Designing a minibinder against an FlgD Ig-like domain-containing protein

The target is an FlgD Ig-like domain-containing protein from a Chloroflexota bacterium.

Target sequence: MMRGVLLAAALAASACAAPPDFGRGAGPTGTFVIPTQLPNGRVELTIQPHYALGSTVTIPVAISTTRGTITGPLAARVLASGVNEGTSPAEVLVRSLVATSVTAAAGQRRMTSVSWDGLDEQGRLVPADAYSLVLEFQLDGAGAETQGRAGVTLQLNAP

Starting binder sequence: SNEVKAYQFDGKDNPLYILVIEIGKKGQTILRYKKEDNILKLIGKKDAPKDEKELEKAIEAAKKAVEKAQQ

Modelled complex:
Amino acid sequence: MMRGVLLAAALAASACAAPPDFGRGAGPTGTFVIPTQLPNGRVELTIQPHYALGSTVTIPVAISTTRGTITGPLAARVLASGVNEGTSPAEVLVRSLVATSVTAAAGQRRMTSVSWDGLDEQGRLVPADAYSLVLEFQLDGAGAETQGRAGVTLQLNAP
Amino acid sequence: SNEVKAYQFDGKDNPLYILVIEIGKKGQTILRYKKEDNILKLIGKKDAPKDEKELEKAIEAAKKAVEKAQQ
Repeated sequence: MMRGVLLAAALAASACAAPPDFGRGAGPTGTFVIPTQLPNGRVELTIQPHYALGSTVTIPVAISTTRGTITGPLAARVLASGVNEGTSPAEVLVRSLVATSVTAAAGQRRMTSVSWDGLDEQGRLVPADAYSLVLEFQLDGAGAETQGRAGVTLQLNAP
Repeated sequence: SNEVKAYQFDGKDNPLYILVIEIGKKGQTILRYKKEDNILKLIGKKDAPKDEKELEKAIEAAKKAVEKAQQ
């Protein structure tokens, strides 16, 4: 019979206050990777928990394709979204961003990024709030689906 | 130093739930996300307690609140 060693191991396992990481990059710099599955691949966004208002927000985008191609981002939009704890608020376009599109063919991984200076379409600094970044992709060879989306709500904090 | 921990919770039917905790000198922040239509939406935030027992309670409460919102 295992004596006290088995009990100690069981107690240590039961004290797990930090479940396993998901996504990539729960690293010391405070970033994490948000995956989105598409019919023929996946898109990964790398984000911080918070961004300083007035600093450039840069979101790395990785595309991994298993079949056909994934091309994008074709569009990148910032929407006013806020915190959704009940009825979703109406989304309002804050800014359309210029993004560098890449094409990942089957078996390829491609990288690009999207940057936002925190300004709205009128060049005004947005208030500290949560905003959704939404990216659109073109899918080829993915069956009936020709479009894909990936996005994340970003938290902007006052300095 | 700052650390970020992320906790994934499988939701009913398919949203992916993420709790993100940033640990720093000023305290901790819990961010709750739910994936809808391939967009990870922020559905809640609050300061997290530094005490480990209180943090565990806050995480469990957030998990229950997310599960209830899916019903």

All structures and binding effects here come from predicted complexes and their computed scores, not from measurement.

1. What happens on changing binder isoleucine 39 to valine, in the fourth strand, where it rests against target Val134 and Gly151? Prediction: The variant scores below the starting design, and its placement on the target is uncertain. Valine is one carbon shorter, which may weaken a hydrophobic contact in this version of the interface.

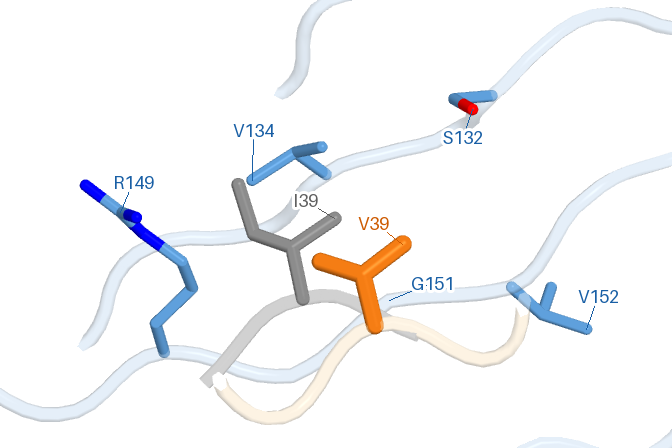
Isoleucine 39 to valine near target Val134 and Gly151, with the old side chain gray, the new one orange and target residues blue. In every panel, a dashed line is a polar contact in that particular model; the text goes by what most predictions agree on, which may be fewer bonds.

2. How does the binder take isoleucine 39 to arginine together with leucine 40 to lysine? Leu40 lies against target Ile34 and Val152, and its backbone pairs with Gly151 and Thr153. Prediction: The modelled interface deteriorates sharply, with no reliable binding arrangement. Two positive charges probably suit this nonpolar surface badly, though their effects cannot be separated.

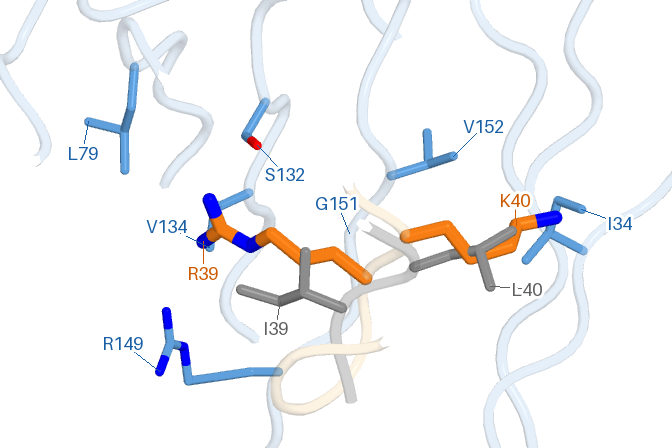
Isoleucine 39 to arginine and leucine 40 to lysine, overlaid on the earlier pose near target Ile34, Val134 and Val152.

3. What about asparagine 38 to glycine? This binder loop residue touches target Thr36 and hydrogen-bonds to the backbones of Arg149 and Gly151. Prediction: The variant is a far poorer predicted binder and cannot be placed with confidence. Glycine removes the side chain and adds flexibility, which may loosen the start of the strand pairing.

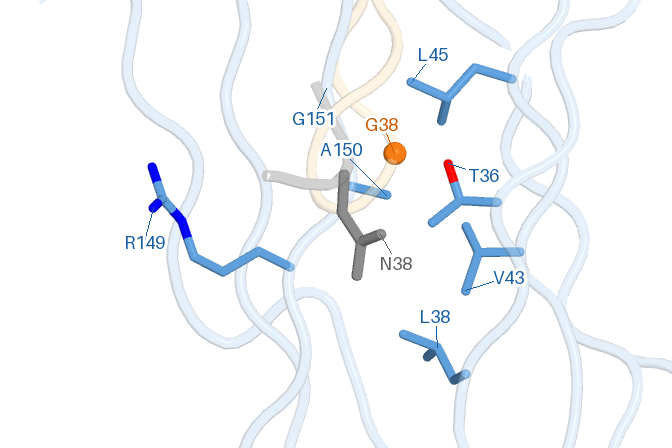
Asparagine 38 to glycine, overlaid on the earlier pose near target Thr36, Arg149 and Gly151.

4. What follows from lysine 41 to arginine with leucine 42 to asparagine? Binder Lys41 only grazes target Glu91 and Thr153, while Leu42 contacts Val83 and Thr153 and bonds to the latter through its backbone. Prediction: The pair is inferior by the score, and its docking is doubtful. Losing leucine's nonpolar bulk is a plausible cause, but neither replacement is tested alone.

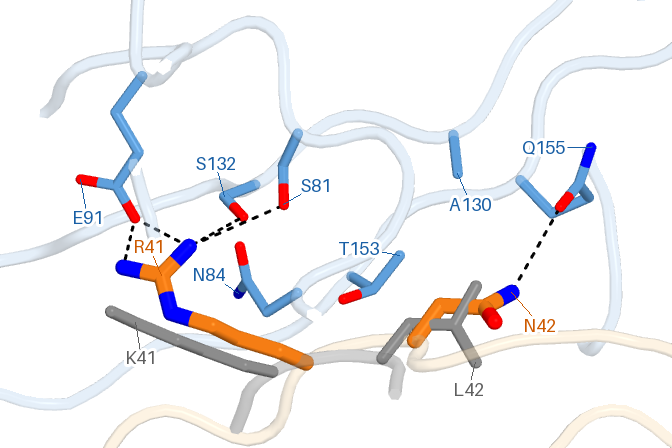
Lysine 41 to arginine and leucine 42 to asparagine near target Glu91, Thr153 and Gln155.

5. In the binder's third strand, Leu31 just brushes target Pro49. What does leucine 31 to methionine do? Prediction: It is expected to reduce affinity greatly, and no dependable complex emerges. So faint a contact does not explain so large a change.

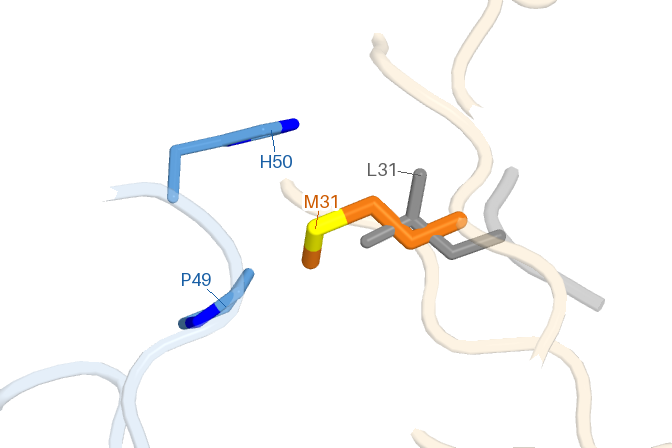
Leucine 31 to methionine, overlaid on the earlier pose near target Pro49 and His50.

6. Binder Gln8, in the first strand, skims target Phe22, and Ile18, in the second, has no lasting contact with the target. What comes of glutamine 8 to alanine plus isoleucine 18 to glutamine? Prediction: The variant scores far below the starting design, with its position unresolved. A polar residue at 18 might disturb the binder's own packing, but either replacement could be responsible.

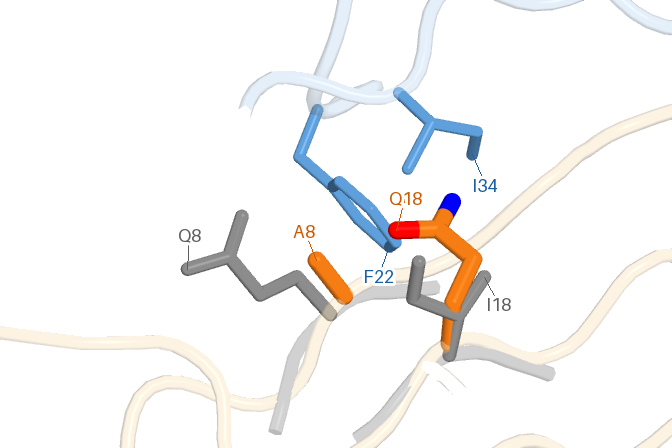
Glutamine 8 to alanine and isoleucine 18 to glutamine, overlaid on the earlier pose near target Phe22 and Ile34.

7. Binder Arg32, in the third strand, forms a salt bridge with target Glu85. How does arginine 32 to tyrosine fare? Prediction: The modelled interface improves greatly, and this variant becomes the current lead. Tyr32 itself makes no persistent target contact. The binder resettles, bringing its Tyr33 against target Phe32, Ile39 against Arg149 and Leu42 against Gln155, while Leu42 leaves Val83. The gain seems to come from this new seating rather than from anything the tyrosine touches.

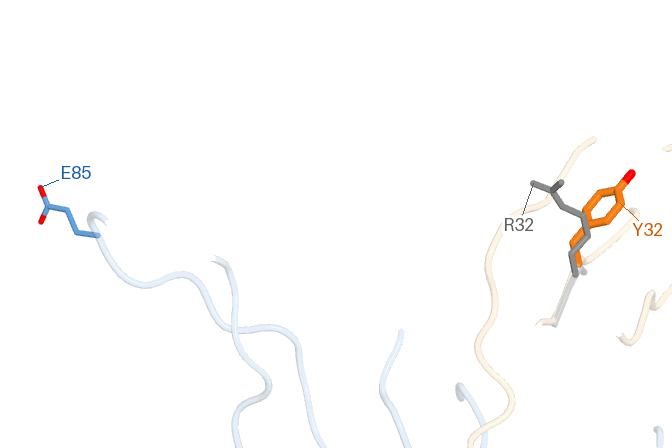
Arginine 32 to tyrosine, shown with target Glu85.

8. What is the effect of tyrosine 7 to arginine, at a first-strand position with no consistent target contact? Prediction: The variant is far inferior to the current lead by the score. Arg7 only just reaches target Asp21 and Phe22, and the binder moves. Its Ala6 and Leu19 meet target Phe32 and its Ile21 meets Pro49, but Val20 loses Phe32 and Glu22 loses Pro49 and His50. The tyrosine may help hold the sheet in a favorable position.

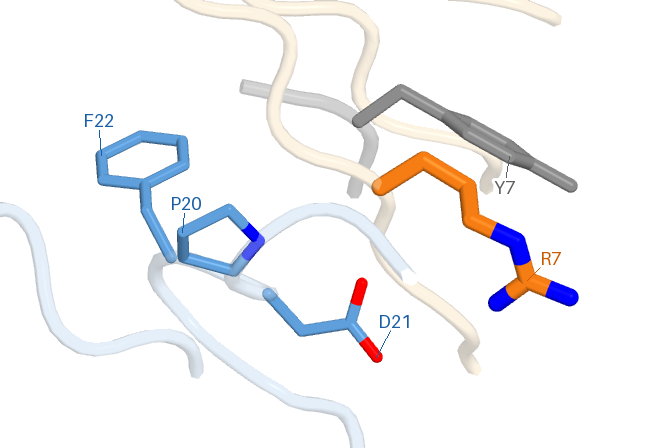
Tyrosine 7 to arginine near target Pro20, Asp21 and Phe22.

9. Binder Leu42 now lies against target Thr153 and Gln155, keeping its backbone bond to Thr153. Where does leucine 42 to methionine leave the design? Prediction: It is a poorer predicted binder. Met42 keeps those contacts, and a shift gives binder Asp13 a salt bridge with target Arg42. However, binder Ile39 parts from Arg149 and Lys45 loses its hydrogen bond to Gln155, suggesting that branched leucine seats this strand better.

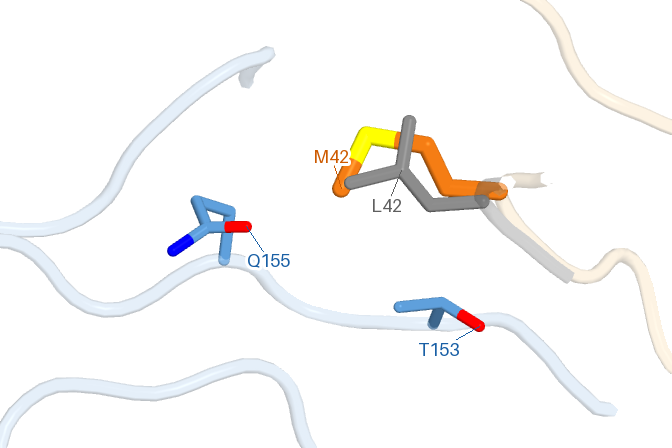
Leucine 42 to methionine near target Thr153 and Gln155.

10. What does leucine 40 to phenylalanine do, where the binder meets target Ile34 and Val152 and pairs with Gly151 and Thr153? Prediction: The replacement is expected to enhance affinity and is carried forward in the current lead. Phe40 preserves all these contacts. As the binder adjusts, its Gln8 reaches target Pro35, Phe9 reaches Pro20 and Ile18 reaches Ile34, although Lys35 loses a hydrogen bond to the Pro35 backbone. The larger ring probably fills this hydrophobic patch more fully.

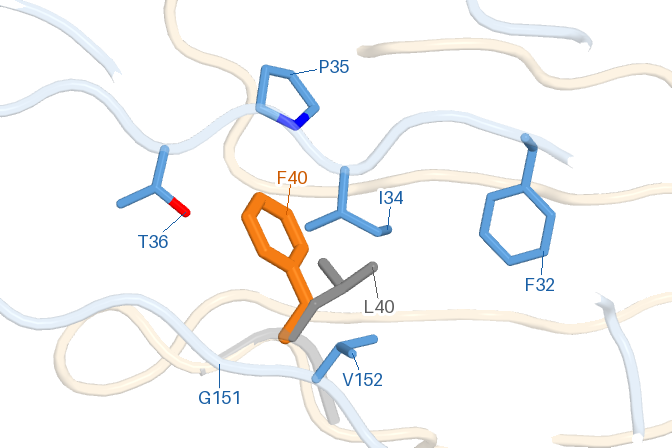
Leucine 40 to phenylalanine near target Phe32, Ile34 and Val152.

11. How does isoleucine 39 to valine play out in this background, with Ile39 touching target Val134, Arg149 and Gly151? Prediction: The variant scores level with the current lead, which stays. Val39 retains all three contacts. The same replacement was costly in the starting design, so a better-seated interface may be more forgiving of the missing carbon.

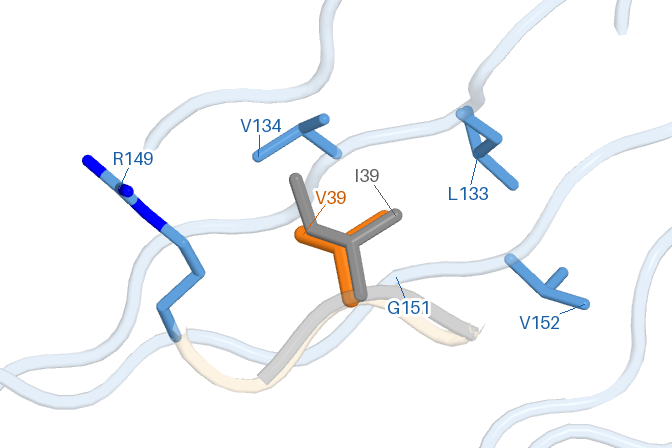
Isoleucine 39 to valine near target Val134, Arg149 and Gly151.

12. What about glycine 11 to aspartate, at a binder loop position that does not regularly engage the target? Prediction: The variant is a comparable predicted binder and is not kept. Asp11 finds no partner either. Binder Gln8 and Ile18 lose their contacts with target Pro35 and Ile34, apparently at little cost.

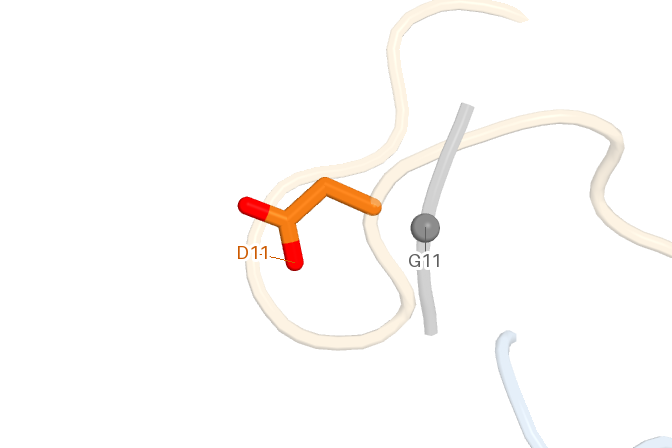
Glycine 11 to aspartate, with the old binder overlaid on the new pose and no target residue close enough to draw.

13. In the same loop, binder Asp13 forms salt bridges with target Arg24 and Arg42. What results from aspartate 13 to asparagine? Prediction: Expected affinity is about unchanged, and the current lead stands. Asn13 leans on Arg42 and bonds to it through the binder backbone, while binder Phe9 leaves target Pro20. The salt bridges seem dispensable, perhaps because water competes for the charges.

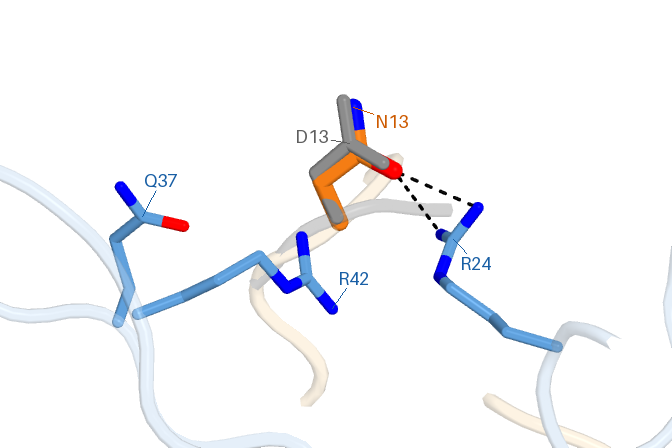
Aspartate 13 to asparagine near target Arg24 and Arg42.

14. At the binder's amino terminus, Ser1 hydrogen-bonds to the backbone of target Thr29. How does serine 1 to alanine compare? Prediction: It scores alongside the current lead and is set aside. The binder moves, and Ala1 rests on Thr29 without the bond. A hydrogen bond at a mobile chain end is probably worth little.

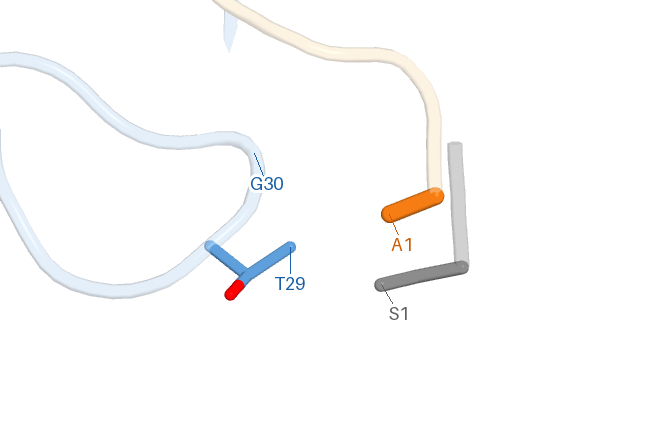
Serine 1 to alanine near target Thr29 and Gly30.

15. Binder Lys12 touches target Arg24 and bonds to it through its backbone, placing two positive charges close together. What does lysine 12 to aspartate do? Prediction: The modelled interface is neither better nor worse, so Lys12 stays. The binder repositions, Asp12 holds no regular target contact, and Phe9 loses target Pro20. Relief from repulsion may simply offset the lost contacts.

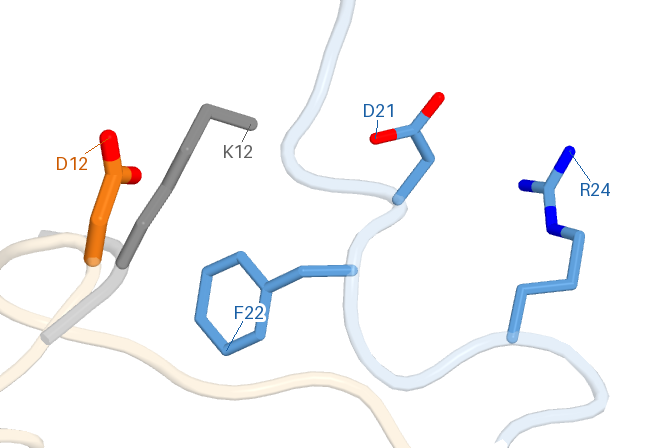
Lysine 12 to aspartate near target Asp21, Phe22 and Arg24.

16. Binder Leu31 now sits against target Pro49. What happens with leucine 31 to arginine? Prediction: The two designs are about equal by the score, and leucine remains. Arg31 keeps Pro49 and adds a hydrogen bond to target Gln155. In the altered pose, binder Leu42 and Lys45 both lose Gln155 and Phe9 loses Pro20, so gains and losses may cancel.

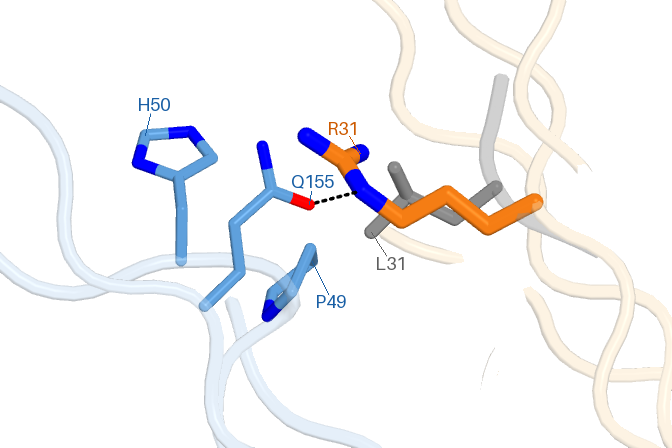
Leucine 31 to arginine near target Pro49, His50 and Gln155.

17. What comes of asparagine 38 to tryptophan with leucine 55 to arginine? Binder Asn38 touches target Thr36 and Arg149 and bonds to the Arg149 and Gly151 backbones, while Leu55, in the helix, has no stable target contact. Prediction: The pair scores about the same as the current lead and is not adopted. Trp38 spreads over target Val134, Arg149, Ala150 and Gly151, keeping only the Gly151 bond, and Arg55 gains no partner. Binder Ile39 shifts from Arg149 to Val152. Broader packing may make up for the lost hydrogen bond, though the two replacements are not separated.

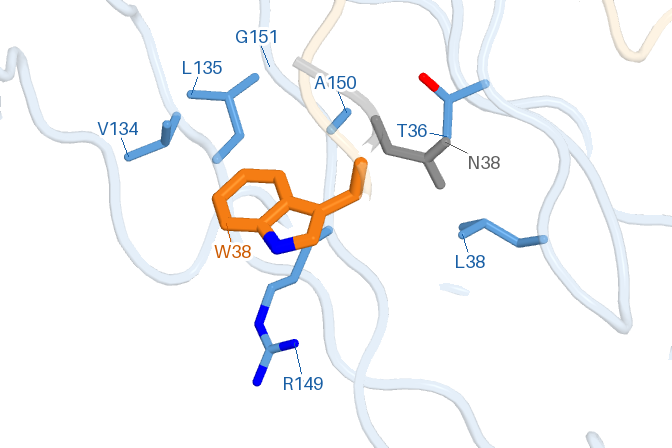
Asparagine 38 to tryptophan near target Val134, Arg149, Ala150 and Gly151.

18. Near the amino terminus, binder Asn2 makes glancing contact with target Gly30. What is the effect of asparagine 2 to valine? Prediction: It is expected to reduce affinity. Val2 only skims target Thr29 and Gly30, the binder moves, and its Phe9 leaves Pro20. Neutral variants lose that contact too, so the contacts leave the drop unexplained.

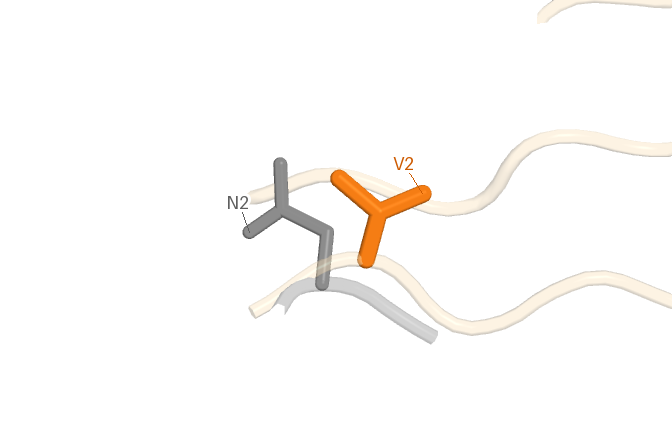
Asparagine 2 to valine, with no target residue close enough to draw.

19. How does glutamine 8 to tyrosine fare alongside tyrosine 32 to arginine? Binder Gln8 touches target Arg24 and Pro35, and Tyr32 has no lasting partner on the target. Prediction: The variant is superior by the score and becomes the current lead. Tyr8 nestles against target Phe22, Val33 and Pro35 and hydrogen-bonds to the Val33 backbone, while binder Ala6 gains target Phe32. Arg32 does not recover its original salt bridge. Tyrosine's ring and hydroxyl suit this nonpolar patch with its available backbone, making it the likelier source of the gain, though neither replacement is isolated.

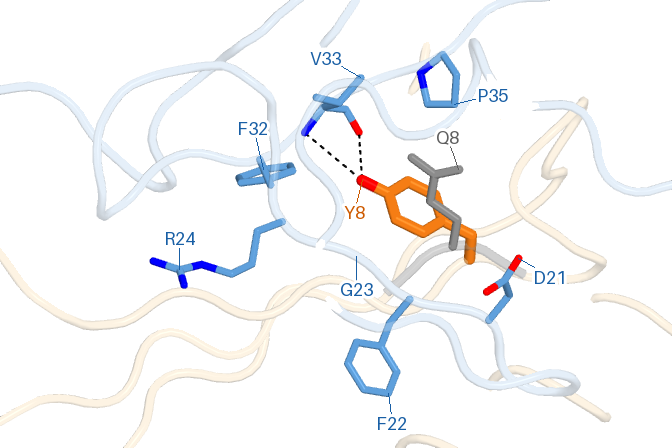
Glutamine 8 to tyrosine near target Phe22, Val33 and Pro35.

This last variant is the best overall, a far better predicted binder than the start, with a confidently modelled interface. Because position 32 returns to arginine, it differs from the start only by glutamine 8 to tyrosine and leucine 40 to phenylalanine.

Final binder sequence: SNEVKAYYFDGKDNPLYILVIEIGKKGQTILRYKKEDNIFKLIGKKDAPKDEKELEKAIEAAKKAVEKAQQ

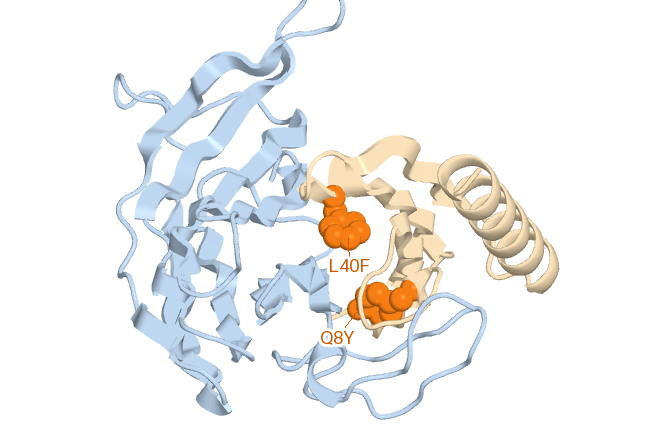
The whole final complex, with the target pale blue, the binder pale orange and side chains that differ from the start as orange spheres.

What does this target want from a binder? The predictions favor a strand, binder residues 38 to 42, that pairs its backbone with target Gly151 and Thr153. Position 38 needs a side chain, with asparagine retained and tryptophan tolerated in a paired replacement. Position 39 suits a branched hydrophobic residue against target Val134, isoleucine being the safer choice. Position 40 favors phenylalanine against Ile34 and Val152, and position 42 favors leucine beside Thr153 and Gln155.

The predictions also favor nonpolar and aromatic cover from the rest of the sheet. Binder Val4, Ala6, Val20 and Tyr33 gather around target Phe32, Tyr7 lies against Pro20 and Phe22, and Tyr8 meets Phe22, Val33 and Pro35. Charges on binder residues 11 to 13 seem to matter little.

The models argue against glycine at 38, paired positive charges at 39 and 40, arginine at 7, methionine at 42 and valine at 2. Methionine at 31 and the two paired replacements that put polar residues at 18 and 42 also score poorly, though only the starting design was tested with them.